A phenylalanine near the end of the target, a terminase, sat at the centre of a cluster of side chains from a 63-residue minibinder. It belonged to a largely helical site that mixed hydrophobic patches with a few charged residues. All structures here came from modelling, and every effect on binding was a prediction drawn from those models, with nothing measured.

Target sequence: MAKAKKTYESLSTPDKIEVKKRKIKKLFKDLSSEKMQFAEGLIYQFAVASVTLERLVDEINSGEVIEDFRQGAQTLRRENPALKSYNTTIKSFTALSKSLLDLLPEKTQKQAGEELMNFATKPPGVGGS

Starting binder sequence: SEEERRERLREGIKELLELAKKGKPKEFLEAYREFIKEFIREATITQLLVLISIYIEMAKKAQ

The two are predicted to dock like this:
């Protein structure tokens, strides 16, 4: 293979954001051009927030819950800053996601809700791709 | 395995939906934060968006 597509996890942060943007845009491909113009800003912000959450989760999982913190000549133990940042970022992610969902036609929103319910209530070992 | 990850995701979503049905908004908000931490890479964007619509309703009820 002269050129193979990288796995998502090996991509740079800007490239991860672009992947997320493309996936999100597919959900909104049927919007009018006017609504799509508005949605592009939200899609970008959602993609940034999504990748930020992924990075913060990596920091939480790889770090200690309580870590050493230097202040002057002293070393203190404190909460991992990624946990605090995660809690703040999830609020932004949630708000952006609601704004995006509200741009979808009501029919599409209902279909998405039905698909979630169907996925969650299927017996183990049965589910969609 | 991929099937194990998918089943864990299903159970996580079921937990959130059950908390919403039982009218436990504060528990939902906490479970949602743990869900995102565990499943941000596994959940589809559509799944996340629907769960977020429910989260917003739960946040209103918790205030």
């Amino acid at each position: 293979m002269a050129k193979a597509k990288k796995t998502y996890e090996s991509l740079s942060t800007p490239d991860k954001i672009e992947v997320k943007k493309r996936k999100i845009k597919k959900l909104f491909k049927d919007l009018s051009s006017e609504k799509m113009q508005f949605a592009e800003g939200l899609i970008y912000q959602f993609a940034v927030a999504s990748v930020t959450l992924e990075r913060l989760v990596d920091e939480i999982n790889s770090g200690e819950v309580i870590e050493d913190f230097r202040q002057g000549a002293q070393t203190l133990r404190r909460e991992n800053p990624a946990l605090k940042s995660y809690n703040t970022t999830i609020k932004s992610f949630t708000a952006l996601s609601k704004s995006l969902l509200d741009l979808l036609p009501e029919k599409t929103q209902k279909q998405a809700g039905e698909e979630l319910m169907n996925f969650a209530t299927k017996p183990p070992g049965v589910g969609g791709s | 395995s991929e099937e194990e990850r998918r089943e864990r995701l299903r159970e996580g979503i079921k937990e959130l939906l059950e908390l919403a049905k039982k009218g436990k908004p504060k528990e939902f908000l906490e479970a949602y934060r743990e869900f995102i931490k565990e499943f941000i890479r596994e959940a589809t964007i559509t799944q996340l968006l629907v769960l977020i619509s429910i989260y917003i309703e739960m946040a209103k009820k918790a205030q």

That phenylalanine was the target's Phe119, and the binder's first helix met it through Arg6, Leu9, Arg10 and Ile13. The second helix lay against the target's Tyr86 and Ile90, while its Arg41 formed salt bridges with the target's Glu9 and Asp58. The third helix bridged the target's Phe93 to Lys98 stretch and its Ala112 to Leu116 stretch. Each mutant carried one mutation in the binder and was compared with the incumbent, the best design up to that point.

L17W, in the first helix, was expected to reduce affinity. Leucine had rested on the target's Met117, and tryptophan kept that contact while also reaching Leu116. The wider contact does not explain the loss, though a large, rigid indole may have been awkward to accommodate here. The starting design remained the incumbent.

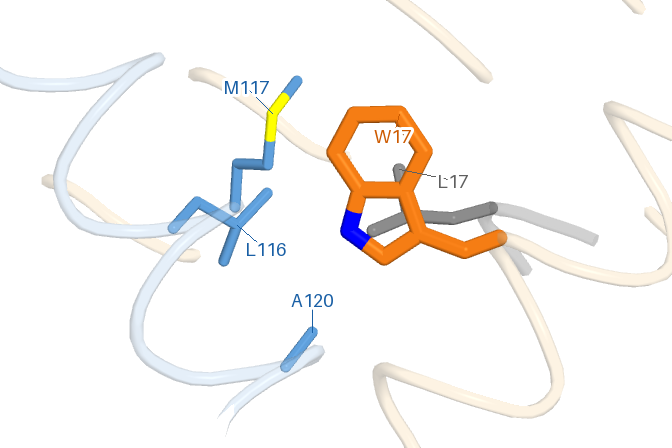
L17W beside the target's Leu116, Met117 and Ala120, with the old side chain in gray, the new one in orange and target residues in blue. Only one of the repeated predictions is pictured each time, with dashes for its possible hydrogen bonds; the discussion ignores those that don't recur across predictions.

L48F, in the third helix, came out ahead in the prediction. Leucine had only grazed the target's Phe93, whereas phenylalanine packed against it, a pairing of aromatic rings that plausibly supplied the gain. The binder's Ile36 also reached Phe93, although Ile52 lost it, Tyr32 left the target's Ile90 and Tyr55 left its Thr94. This mutant became the incumbent.

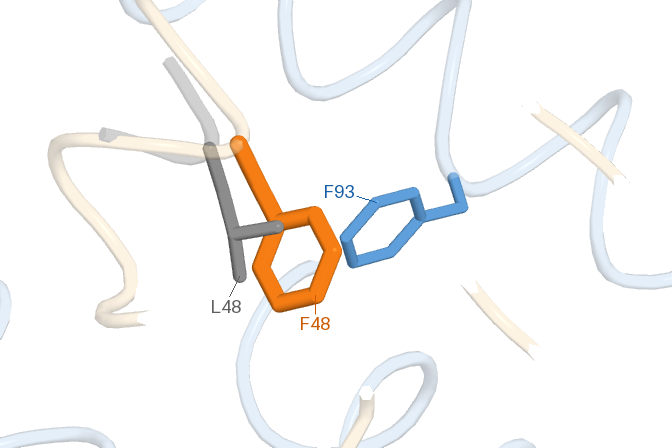
L48F with the target's Phe93.

With I52V, also in the third helix, predicted affinity was essentially unchanged. Valine lay against the target's Thr94 and Ser97 just as isoleucine had, suggesting that the extra carbon contributed little. Elsewhere the binder's Tyr55 regained Thr94 and its Ile36 lost Phe93. The incumbent kept isoleucine.

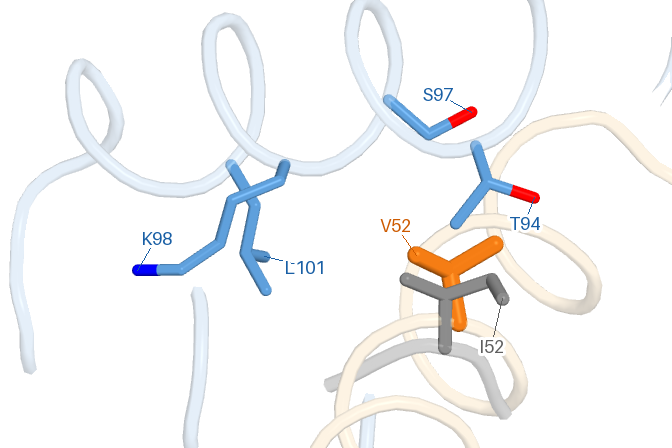
I52V with the target's Thr94, Ser97, Lys98 and Leu101.

R5F, near the start of the first helix, fell behind in the prediction and was discarded. Neither arginine nor phenylalanine made any lasting contact with the target, so the interface offered no explanation. One possibility is that an exposed position on a helix was better served by a charged, helix-friendly side chain than by a hydrophobic ring.

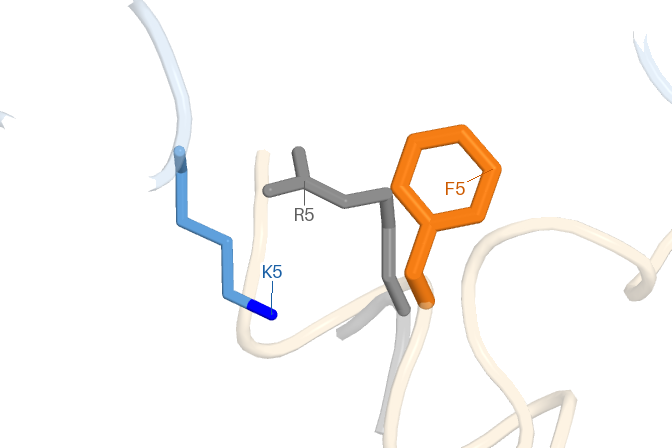
R5F with the target's Lys5.

The prediction put V50A, in the third helix, level with the incumbent. Valine had touched the target's Ala112, Gly113 and Leu116, and alanine gave up only Gly113. A methyl group was apparently enough against this stretch of helix, where the target's own small residues allow a close approach. The mutation was not carried forward.

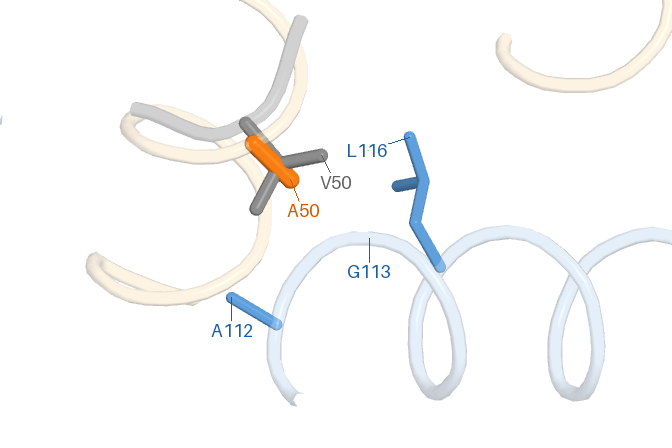
V50A with the target's Ala112, Gly113 and Leu116.

At the next position along, L51V was expected to reduce affinity. Leucine had leaned on the target's Leu116, but the shorter valine had no stable contact with the target at all. The binder's Lys14 also came away from the target's Ala120. Leucine's reach seemed necessary to close this hydrophobic contact, and it was retained.

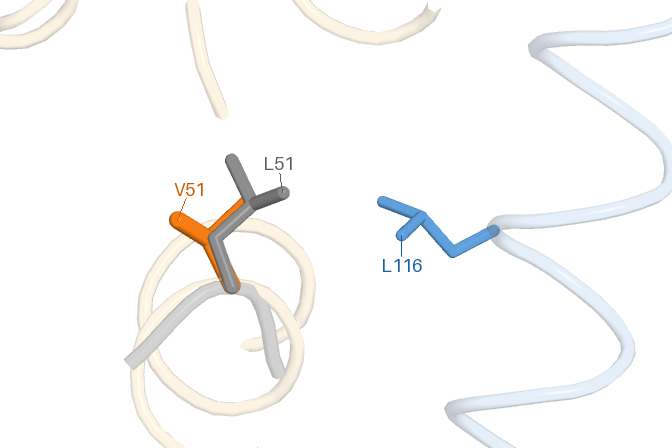
L51V with the target's Leu116.

E7N, in the first helix, made no appreciable difference to the prediction. Glutamate had brushed Pro124 and Gly125 in the target's terminal loop, and asparagine brushed only Pro124. Neither residue was firmly engaged, which probably explains why the negative charge could be removed at this edge of the site. The incumbent stood.

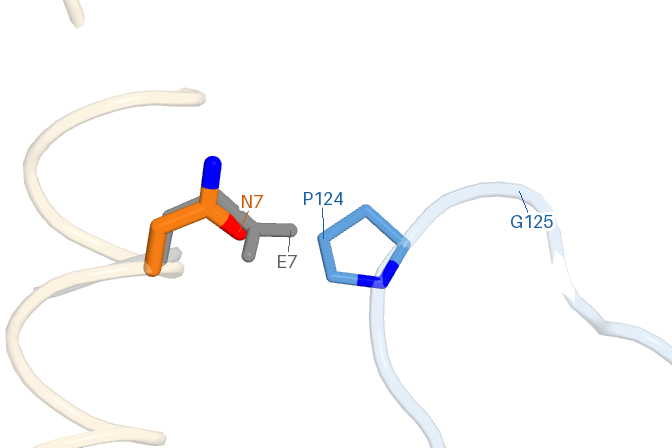
E7N with the target's Pro124 and Gly125.

R10K, a turn farther along, left expected affinity about where it was. Arginine had donated a hydrogen bond to the backbone of the target's Phe119 and lain across both Phe119 and Ala120. Lysine kept only the packing against Phe119. The hydrogen bond therefore looked dispensable, at least with another long, positively charged residue in place. Arginine stayed.

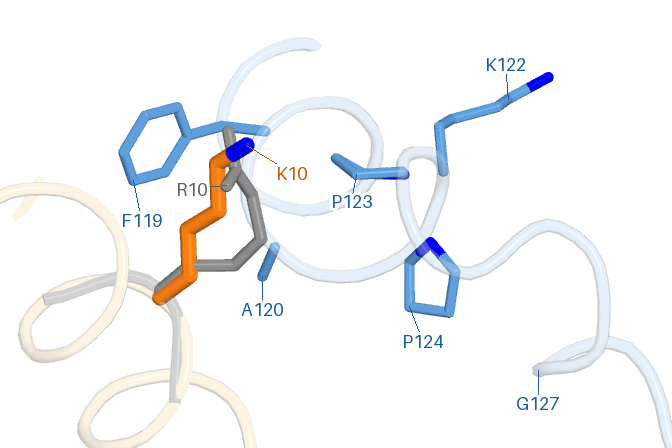
R10K with the target's Phe119, Ala120 and nearby loop residues, including Lys122 and Pro124.

At the same position, R10F came out behind in the prediction and was dropped. The ring touched more of the target than arginine had, covering Phe119, Ala120, Lys122, Pro123 and Pro124, but the backbone hydrogen bond was gone. The binder's Lys14 and Leu17 also lost the target's Ala120 and Leu116, respectively. Since lysine had managed without that bond, the likelier requirement was flexibility or positive charge near the end of the target's helix.

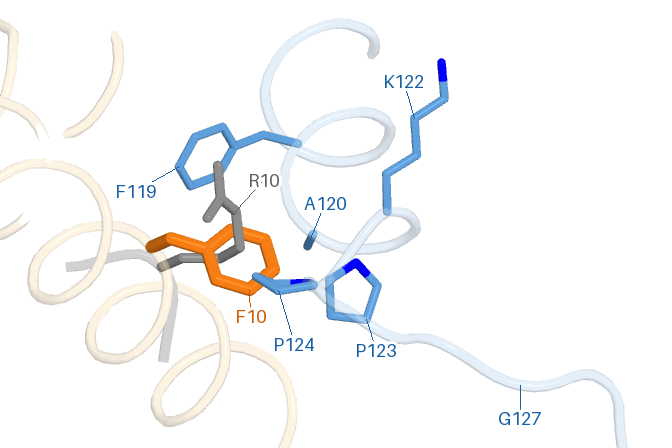
R10F with the target's Phe119, Ala120 and nearby loop residues, including Lys122, Pro123 and Pro124.

For V50L, the expectation was reduced affinity, and the incumbent held. Leucine met the same target residues as valine, namely Ala112, Gly113 and Leu116, while the binder's Leu17 slipped off Leu116. That slip had also occurred harmlessly with alanine here. Taken together, the variants suggested a tight space that accepted a smaller side chain more readily than a larger one.

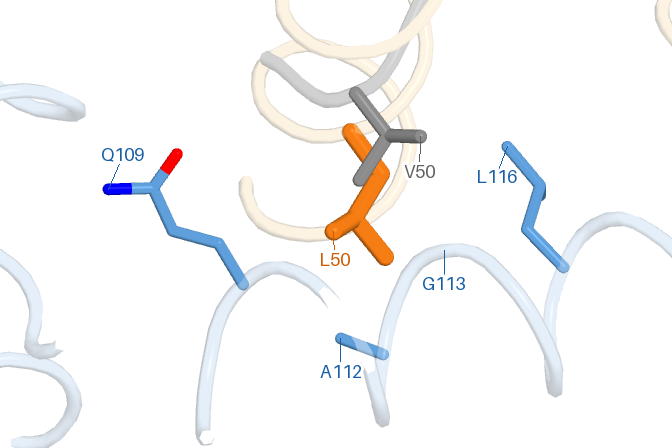
V50L with the target's Gln109, Ala112, Gly113 and Leu116.

K14L, in the first helix, was also expected to reduce affinity. Lysine had packed against the target's Ala120, which leucine only skimmed, and a new hydrogen bond from the binder's Arg10 to the Ala120 backbone did not make up the difference. Lysine was kept. Its long chain may have suited this rim by offering a hydrophobic flank while leaving the charge in water.

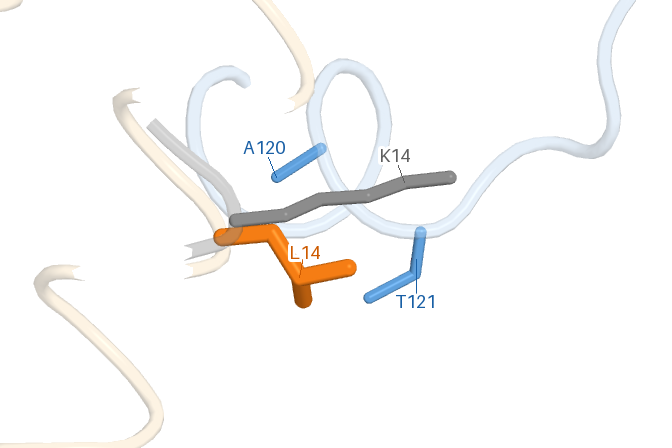
K14L with the target's Ala120 and Thr121.

In the second helix, I36W trailed the incumbent in the prediction and was set aside. Isoleucine had contacted the target's Tyr86, Ile90 and Phe93, and tryptophan exchanged Tyr86 for Leu53. Those surroundings were hydrophobic enough for an indole, so size was the more likely problem, with the ring perhaps holding the helices apart.

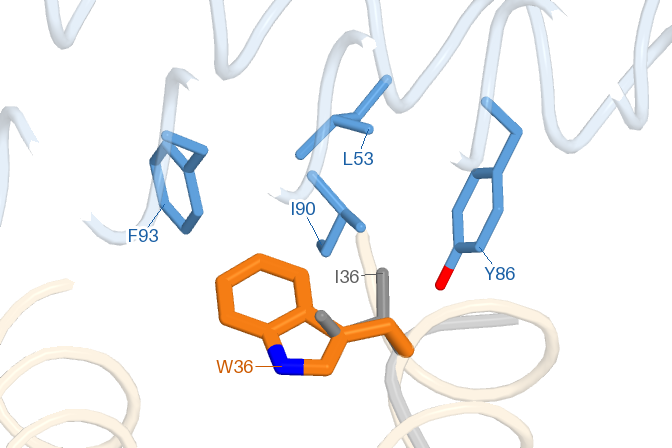
I36W with the target's Leu53, Tyr86, Ile90 and Phe93.

L51Y was expected to reduce affinity severely. Leucine had made a hydrophobic contact with the target's Leu116, but with tyrosine the modelling could not place the binder reliably, so no new contacts could be read. A bulky ring with a polar hydroxyl may not have fitted here. With valine apparently too short, leucine remained the best residue tried at this position.

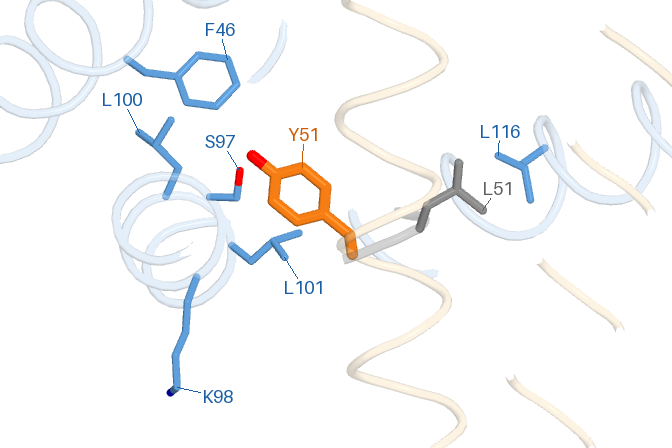
L51Y laid onto the earlier design's pose, with the target's Phe46, Ser97, Lys98, Leu100, Leu101 and Leu116.

I36A came out far ahead in the prediction and became the incumbent. Alanine made only glancing contact with the target's Tyr86 and Ile90 and none with Phe93, all of which isoleucine had packed against. Meanwhile the binder's Arg33 reached the target's Lys91, and its Ile52 reached Leu101. Removing bulk may have let the binder settle more comfortably, a reading consistent with the poorer result for tryptophan.

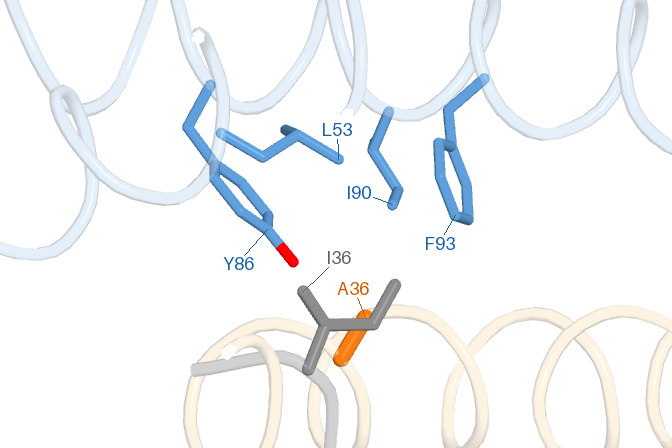
I36A with the target's Leu53, Tyr86, Ile90 and Phe93.

On this new background, F48I was expected to reduce affinity, so phenylalanine stayed. Both residues contacted the target's Phe93, but in the mutant the binder's Ile40 lost the target's Val57. The contacts gave little further explanation. Isoleucine branches close to the backbone and may have presented a less suitable shape to the target's ring.

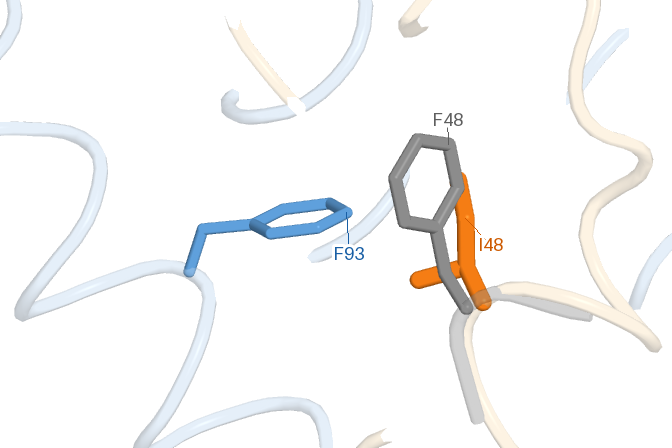
F48I with the target's Phe93.

I52G was expected to enhance affinity, and it joined Phe48 and Ala36 in the incumbent. Isoleucine had packed against the target's Thr94, Ser97 and Leu101, while glycine merely skirted the first two. Elsewhere, the binder's Glu7, Arg10 and Tyr32 gained the target's Pro124, Lys122 and Ile90, respectively, as Lys14, Arg33 and Ile40 lost Ala120, Lys91 and Val57. Glycine usually destabilizes a helix, but removing the side chain may have allowed a better seating that the earlier trim to valine had not.

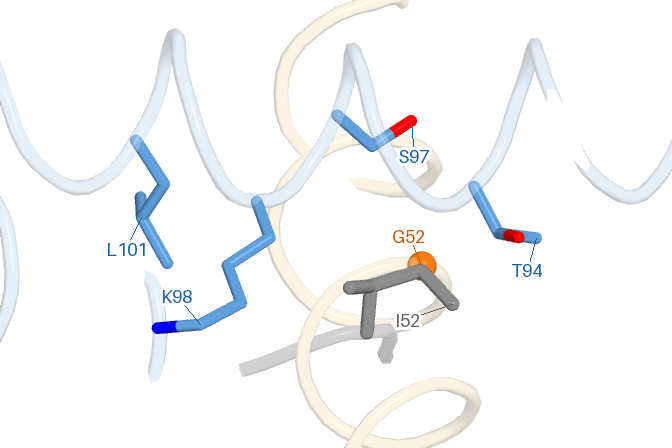
I52G with the target's Thr94, Ser97, Lys98 and Leu101.

F48L, restoring the original residue, drew level with the incumbent in the prediction. Leucine now packed properly against the target's Phe93, although the backbone hydrogen bond from position 48 to the target's Ser97 was lost, as was the contact of the binder's Arg10 with Lys122. The ring's earlier advantage thus seemed to depend on its surroundings, and had faded once positions 36 and 52 were small. Phenylalanine was retained.

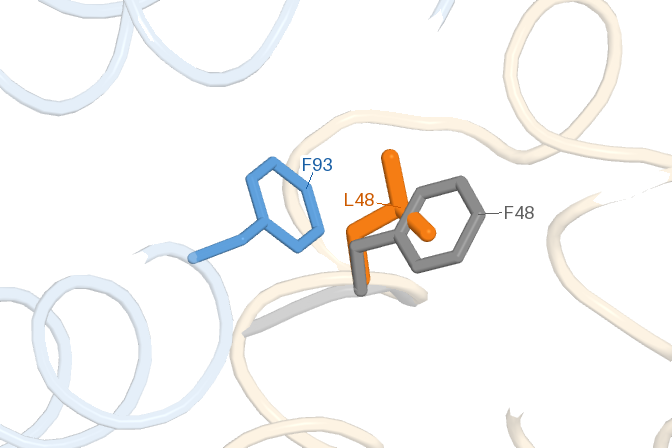
F48L with the target's Phe93.

The best design overall carried I36A, L48F and I52G. It came out far ahead of the starting design in the prediction, and its interface was modelled with confidence.

Final binder sequence: SEEERRERLREGIKELLELAKKGKPKEFLEAYREFAKEFIREATITQFLVLGSIYIEMAKKAQ

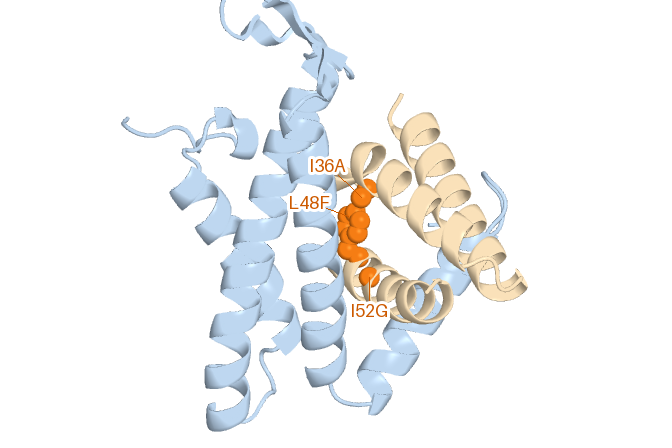
The whole final complex, with the target in pale blue, the binder in pale orange and the side chains that differ from the start as orange spheres.

For this target, the predictions favored hydrophobic packing of moderate size with room for the helices to approach. Binder position 51 needed leucine against the target's Leu116, and position 48 did best with phenylalanine against Phe93, with leucine its equal in the final background. Small residues were favored at position 36, alanine facing the target's Tyr86 and Ile90, and at position 52, glycine facing Thr94 and Ser97. Position 50 accepted valine or alanine. Near the target's Phe119 and Ala120, long cationic side chains were preferred: arginine or lysine at 10, and lysine at 14.

The final model also rested on the binder's Leu9 and Ile13 against Phe119, its Ile45 and Leu49 in hydrophobic patches, and the salt bridges from its Arg41 to the target's Glu9 and Asp58, though none of these was tested by mutation. The predictions argued against aromatic rings at binder positions 5, 10, 17, 36 and especially 51, and against leucine at 14 or 50, isoleucine at 48 and valine at 51. Touching more of the target was no reliable guide, since the largest predicted gain came from shortening a side chain.